Designing a minibinder against ribosomal protein eL30

A phenylalanine in a loop, flanked by a proline and a valine, marks this site on the large ribosomal subunit protein eL30 from a Candidatus Diapherotrites archaeon. Nearby, a helix begins with a threonine, an arginine and a glutamate. All structures and outcomes described here are computed, with each design judged at its predicted interface, and none is measured.

Target sequence: MDANIEIRRAVDTGKVLFGTRESEYSLKMGEGQILILPQNTPVLNVEMLTHVASLSNIPVYRFNGTALELGSVCGKPFVISSLLVLDQGKSKASELTNAPQAAAPEQVSEHNEDAPAKPKRARKKKAVAEDEEN

Starting binder, 74 residues: EIIFEFKPERVEKAKKILEAMKEAFGDERRSYLDMAENLLFMFGYNEYIPYLYDYDAYFEVDDDRVIIRYVRIN

This is the structural model for those sequences.
């Protein structure tokens, strides 16, 4: 299942709401099949929307990309910081949370602090002198 | 009152984005608040968005300017 295809299909064949306040309003009314949030939505908004969605038993899918990328997936010239799917139409968007979504494919930096360019030695010939014996 | 005035080089893009949002968002007051929030997000002011929750927002759009005014709800 390709999340980008299903999201776009939900936008094209179903009904969605854009925006934090629109999403909050509908979630509080118990409406929605799935809430989609990109990775760079402000943390306080993510926390609020996730909480409201949980009270209404609406699943939250964390889109593996930025709000700009989500806007592009939806065919919109604006960013999308919150996308509530009211009717998935011909898509399988409500199934996005049923399968594990890989972590963002972007740089996994859990091991690059060792970057060999650990700066202090960039062109340092032998600043040996500093202090630790060394 | 808090005012966001877009720099002149961003005005045309902001106006095009606003028109696209008017076609895609609703026509309620909360819809316009979301459109204002989107412009802030689009242009790098997203960290301020949660702190403007208790404000109303008003657009001032001219040929040469796009301004968002946030007014605290009393």
């Amino acid at each position: 299942m390709d999340a980008n295809i299903e999201i776009r299909r939900a936008v094209d064949t179903g009904k969605v709401l854009f925006g934090t306040r629109e999403s909050e309003y509908s979630l509080k009314m118990g409406e929605g099949q799935i809430l989609i949030l990109p990775q760079n939505t402000p943390v306080l908004n993510v926390e609020m929307l996730t909480h409201v969605a949980s009270l209404s038993n609406i699943p939250v899918y964390r889109f593996n990309g930025t709000a700009l990328e989500l806007g592009s997936v939806c065919g919109k010239p604006f960013v999308i910081s919150s996308l509530l799917v009211l009717d998935q139409g011909k898509s399988k968007a409500s199934e996005l949370t049923n399968a594990p979504q890989a972590a963002a494919p972007e740089q996994v930096s859990e091991h690059n602090e060792d970057a060999p360019a650990k700066p202090k030695r960039a062109r340092k010939k032998k600043a040996v002198a500093e202090d630790e014996e060394n | 009152e808090i005012i966001f005035e877009f720099k002149p080089e961003r005005v045309e893009k902001a106006k095009k984005i606003l028109e696209a949002m008017k076609e895609a968002f609703g026509d309620e007051r909360r819809s316009y608040l979301d459109m204002a929030e989107n412009l802030l997000f689009m242009f790098g002011y997203n960290e301020y968005i949660p702190y403007l929750y208790d404000y109303d927002a008003y657009f001032e759009v001219d040929d040469d300017r796009v301004i968002i005014r946030y007014v605290r709800i009393n």

The binder's first helix lies against target Pro77 and Phe78, its second runs from target Glu22 to Pro42, and its third reaches target Leu44 and Arg21. Each step edits the baseline, the best design so far.

Step 1, p.Ala20Phe/p.Phe25Leu/p.Tyr53Ala, decreases predicted affinity. Binder Phe20 still meets target Pro77 and Phe78, and binder Leu25 still meets target Phe18 and Phe78. In the third helix, however, Ala53 only grazes target Arg21, where the tyrosine rested against it and formed a backbone hydrogen bond. That loss is a plausible cause, but the binder also moves and no edit is isolated. The baseline stays.

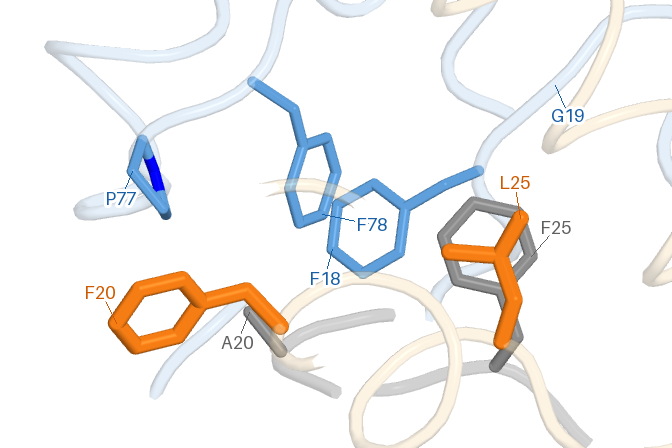
The edits p.Phe25Leu and p.Ala20Phe, with old side chains in gray, new ones in orange and target Phe18, Gly19, Pro77 and Phe78 in blue. Throughout, dashed lines are the polar contacts of just the one model drawn; the text counts only contacts that most of the models share.

Step 2, p.Arg30Gln/p.Tyr51Arg/p.Tyr55Phe, is predicted to bind more weakly and is dropped. Binder Arg30, in the second helix, lies along target Arg21, Glu22 and Tyr25 and forms a salt bridge with Glu22. Neutral glutamine gives up the bridge and most of the contact. Binder Arg51 retains little of the tyrosine's contact with target Leu44, and binder Phe55 loses a faint one with target Arg21. Any of these may contribute.

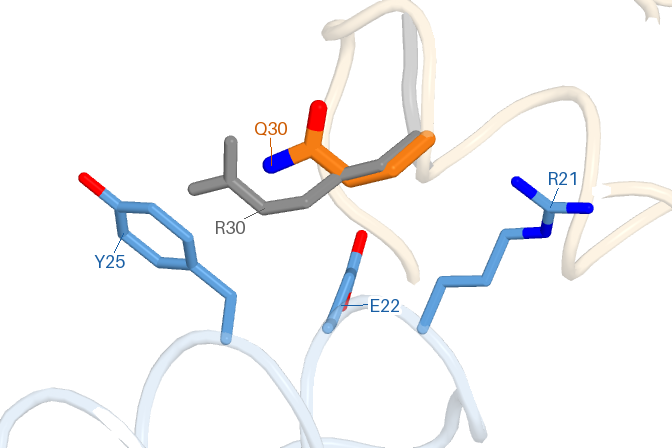
The edit p.Arg30Gln beside target Arg21, Glu22 and Tyr25.

With p.Arg30Val alone, in step 3, predicted affinity decreases. The short valine touches target Glu22 but cannot pair with its charge or reach target Tyr25. Binder Asp34 now sits close to the like charge of that glutamate, which suggests that the arginine both grips the target and offsets two neighboring acids. Arg30 stays.

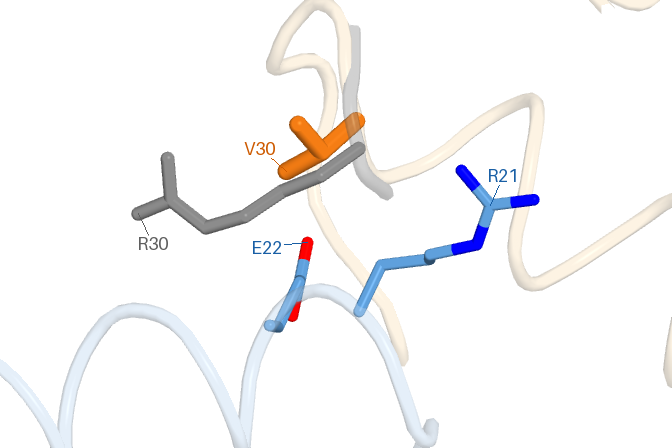
The edit p.Arg30Val near target Arg21 and Glu22, with the old binder laid onto the new pose.

Step 4, p.Leu33Asn, is predicted to bind more tightly and becomes the baseline. Both side chains at this second-helix position rest against target Arg21, but the binder settles differently. Its Asn38 trades a hydrogen bond to the backbone of target Val79 for bonds to the backbone and side chain of Ser81, and the backbone bond to target Arg21 passes from binder Tyr53 to Tyr55. A polar amide may suit this charged neighborhood better, though the gain could come from the repositioning.

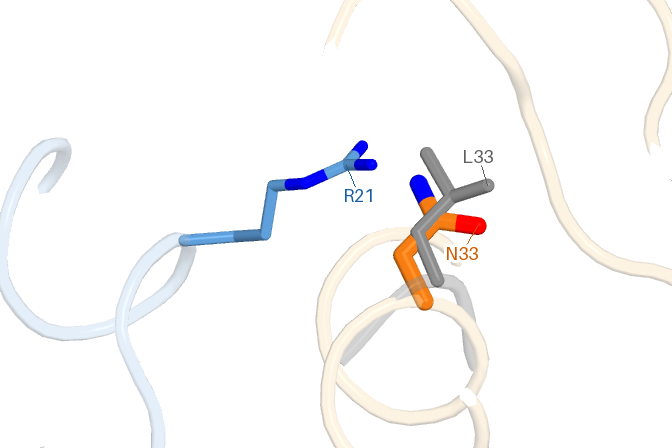
The edit p.Leu33Asn next to target Arg21.

Predicted affinity decreases sharply in step 5, p.Asp34Trp/p.Glu37Thr/p.Pro50Val. In the baseline, binder Asp34 hydrogen-bonds to the backbone of target Thr20, Arg21 and Glu22, binder Glu37 forms a salt bridge with Arg21, and binder Pro50 sits against target Pro42 and Leu44. The variant cannot be placed reliably, so its contacts are unknown. Putting a bulky ring where a small acid meets the backbone is a likely problem, though unproven. None of the edits is kept.

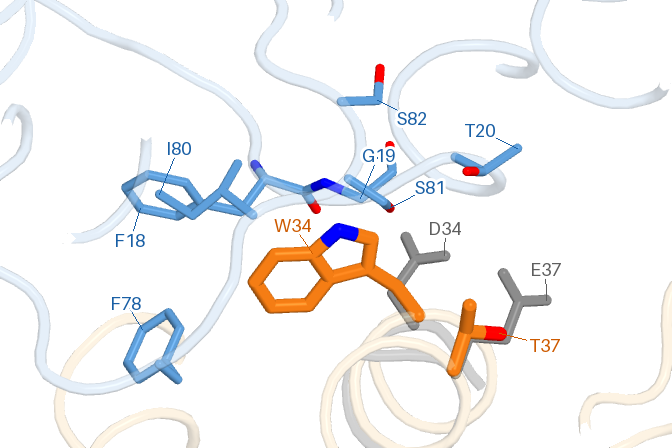
The edits p.Asp34Trp and p.Glu37Thr laid onto the earlier design's pose, among target Phe18, Gly19, Thr20, Phe78, Ile80, Ser81 and Ser82.

Step 6, p.Ala20Met, leaves predicted affinity about the same. In the first helix, the alanine touches target Pro77 and Phe78, while the methionine touches only Pro77, and binder Ala24 also loses Phe78. The longer chain seems to be tolerated without adding anything, and the baseline is unchanged.

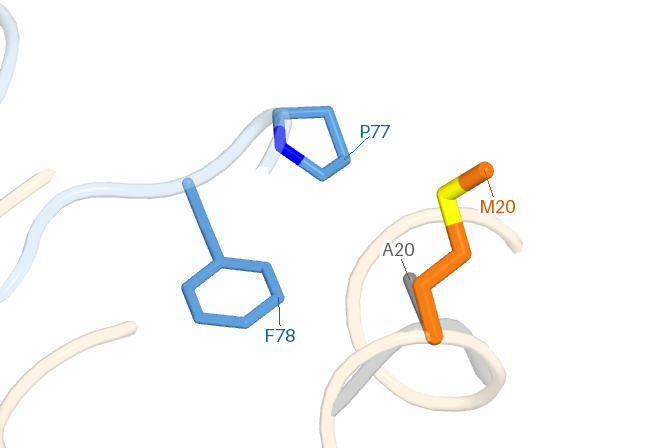
The edit p.Ala20Met by target Pro77 and Phe78, with the old binder laid onto the new pose.

In step 7, p.Ala20Met/p.Glu28Ser/p.Phe41Met, predicted affinity increases, and all three edits carry forward. Binder Met20 now reaches both target Pro77 and Phe78. In the loop after the first helix, Ser28 hydrogen-bonds to target Glu22, replacing an acid that only brushed it. Binder Met41 keeps the phenylalanine's contacts with target Asn40, Pro42, Ala67, Val79 and Ser81 but leaves Thr41. As the binder adjusts, its Glu37 bonds to target Ser81 and its Ile49 meets target Pro42. Since Met20 alone made no clear difference, the gain probably involves the other edits, whose shares cannot be separated.

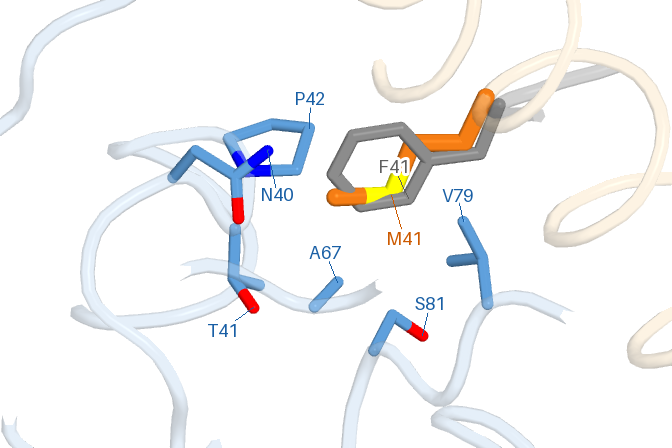
The edit p.Phe41Met among target Asn40, Thr41, Pro42, Ala67, Val79 and Ser81.

The design from step 8, p.Arg10Gln, is predicted to bind more tightly and takes over as the baseline. Neither side chain at this first-helix position makes lasting contact with the target. The binder's placement changes, but the contacts do not explain the gain.

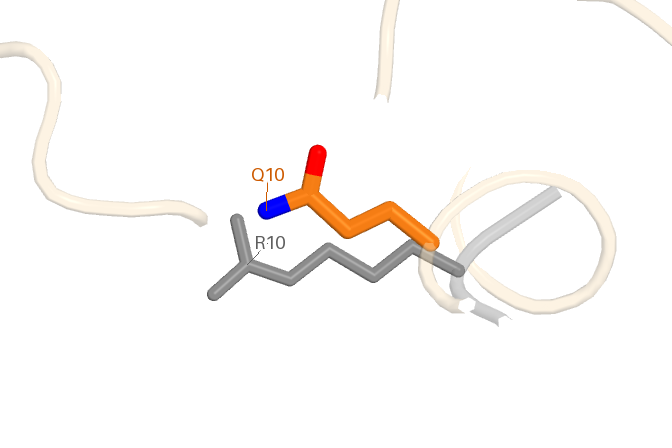
The edit p.Arg10Gln, with no target residue close enough to be drawn.

Step 9, p.Tyr51Leu, makes no clear difference to predicted affinity and is not kept. This third-helix position, which began against target Leu44, is by now off the interface with either side chain. The binder moves, and its Phe25 gains target Gly19 while its Ser31 loses a hydrogen bond to target Glu22, among other changes that seem to balance.

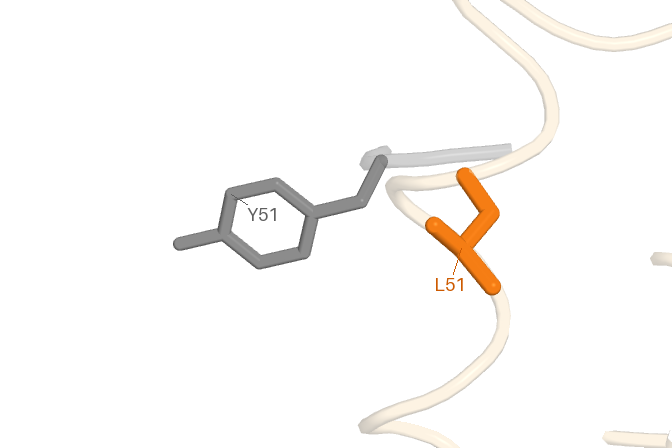
The edit p.Tyr51Leu, with no target residue near enough to show.

Predicted affinity also holds steady in step 10, p.Asp62Glu. One acid replaces another in the binder's second strand, and neither engages the target. The baseline stands.

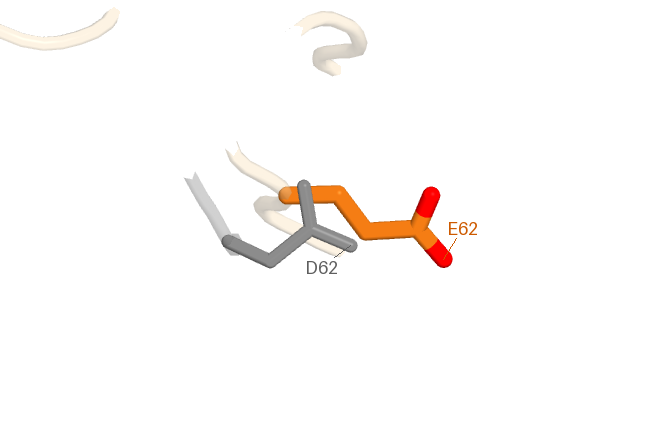
The edit p.Asp62Glu, with no target residue within drawing range.

Step 11, p.Asp34Ser, is predicted to bind far more weakly and is discarded. Serine keeps the hydrogen bond to the backbone of target Arg21 but loses those to Thr20 and Glu22. A new salt bridge from binder Glu37 to target Arg21 does not compensate. Backbone amides at the start of a helix lack partners within it, and a carboxylate can accept bonds from several at once, which probably explains why a lone hydroxyl falls short.

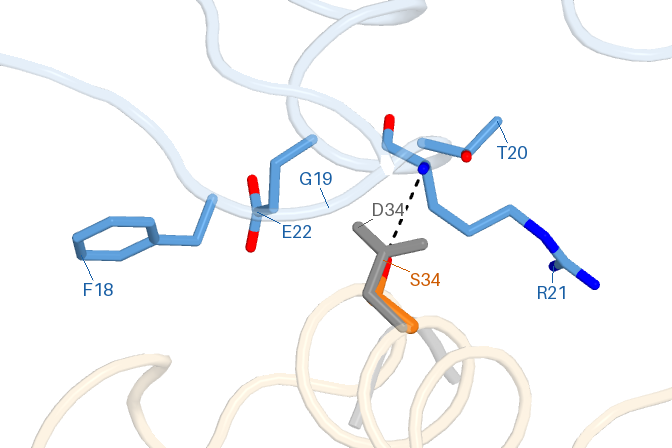
The edit p.Asp34Ser beside target Phe18, Gly19, Thr20, Arg21 and Glu22.

Step 12, p.Arg30Phe/p.Asn46His/p.Pro50Asp, brings a large decrease in predicted affinity. Binder Phe30 covers target Arg21, Glu22 and Tyr25 as the arginine does, but without the salt bridge. In the third helix, His46 loses faint contacts with target Asn40 and Pro42, and Asp50 loses Pro42 while placing a charge against hydrophobic target Leu44. The blame cannot be divided, although every replacement of binder Arg30 tried removes the bridge and accompanies weaker predicted binding. The baseline is retained.

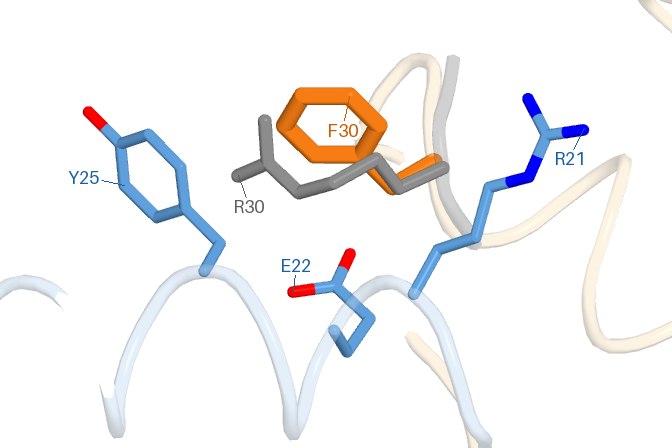
The edit p.Arg30Phe by target Arg21, Glu22 and Tyr25, with the old binder laid onto the new pose.

With p.Ile73Lys, step 13, the binder is predicted to bind more weakly. The isoleucine, in the binder's terminal loop, only skims target Arg21, and lysine brings a positive charge near it. Target Arg21 gains salt bridges with binder Asp34 and Glu37 but loses its hydrogen bonds to the backbone of binder Leu52 and Tyr55. Repulsion may be steering it away from that backbone, and Ile73 stays.

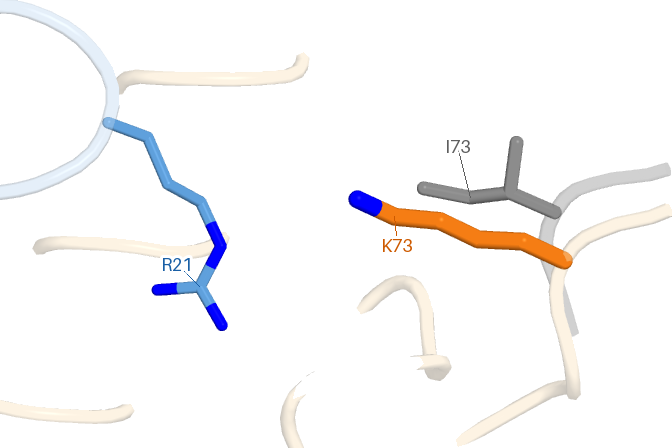
The edit p.Ile73Lys near target Arg21.

Predicted affinity decreases steeply in step 14, p.Met21Ile. Isoleucine still touches target Phe78, as the methionine does, but the binder moves and its first-helix neighbors Ile17 and Met20 lose the ring. A side chain that branches near the backbone may fit less well than flexible methionine, unsettling the whole cluster. The edit is dropped.

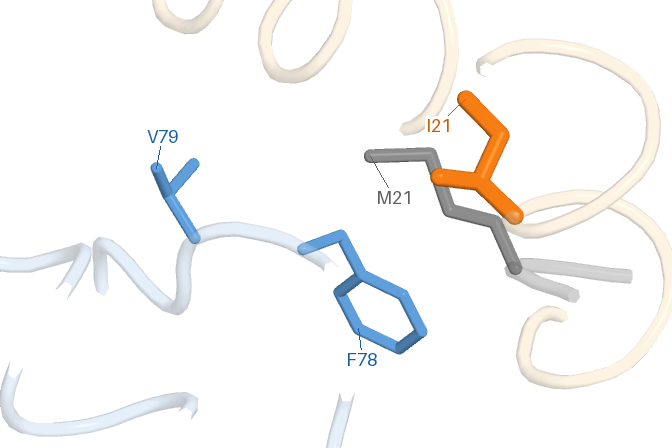
The edit p.Met21Ile beside target Phe78 and Val79.

Step 15, p.Ile17Trp/p.Phe25Trp/p.Asn38Arg, is predicted to bind much more weakly, and no trustworthy placement emerges. In the baseline, binder Ile17 meets target Pro77 and Phe78, binder Phe25 meets target Phe18 and Phe78, and binder Asn38 bonds to target Ser81. All three replacements are larger, so crowding is a reasonable guess, but no single edit can be blamed. None carries forward.

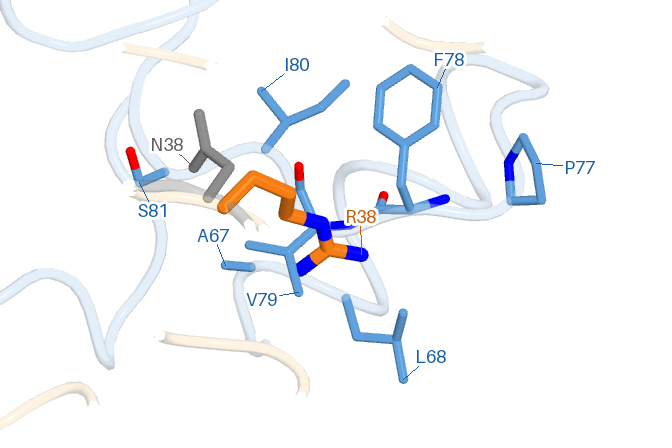
The edit p.Asn38Arg laid onto the earlier design's pose, among target Ala67, Leu68, Pro77, Phe78, Val79, Ile80 and Ser81.

In step 16, p.Met21Asp, predicted affinity decreases greatly. The short, charged aspartate hardly reaches target Phe78. Binder Ile17 and Met20 again lose that ring, and binder Ala24 loses target Phe18. Since isoleucine also fares badly, the position appears to need methionine's shape as well as its hydrophobicity. Met21 stays.

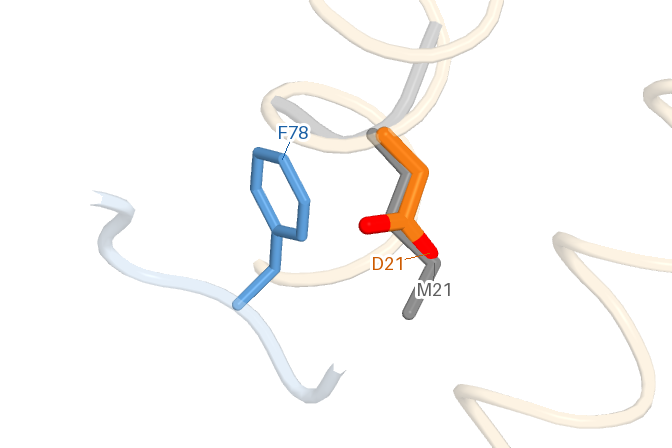
The edit p.Met21Asp near target Phe78, with the old binder laid onto the new pose.

The best design is the one from step 8, carrying p.Arg10Gln/p.Ala20Met/p.Glu28Ser/p.Leu33Asn/p.Phe41Met. It is predicted to bind far more tightly than the starting binder, with a confidently modelled interface.

Final sequence: EIIFEFKPEQVEKAKKILEMMKEAFGDSRRSYNDMAENLLMMFGYNEYIPYLYDYDAYFEVDDDRVIIRYVRIN

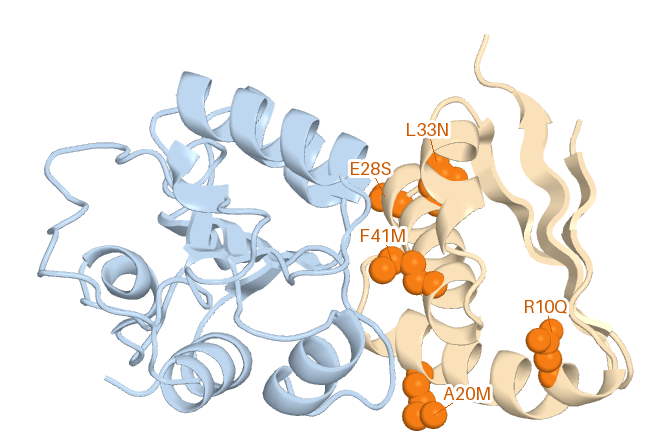
The whole final complex, with the target in pale blue, the binder in pale orange and the side chains that differ from the start as orange spheres.

The predictions favor a binder that surrounds target Phe78 with hydrophobic side chains, here Ile17, Met20, Met21, Ala24, Phe25 and Met42, with unbranched methionine at binder position 21. At the start of the target's Thr20 helix, they favor an aspartate at binder position 34 to bond to the backbone and an arginine at 30 to pair with target Glu22. Asparagine is preferred to leucine at binder position 33, and the best design has Asn38 bonding to target Ser81. Binder Ser28 and Met41 are favored as part of a set, while Pro50 supplies nonpolar contact with target Pro42 and Leu44. The predictions argue against shortening or neutralizing binder Asp34 or Arg30, branching or charge at binder position 21, and a lysine at binder position 73 beside target Arg21. Less certainly, they also discourage adding several bulky side chains where the fit is already close.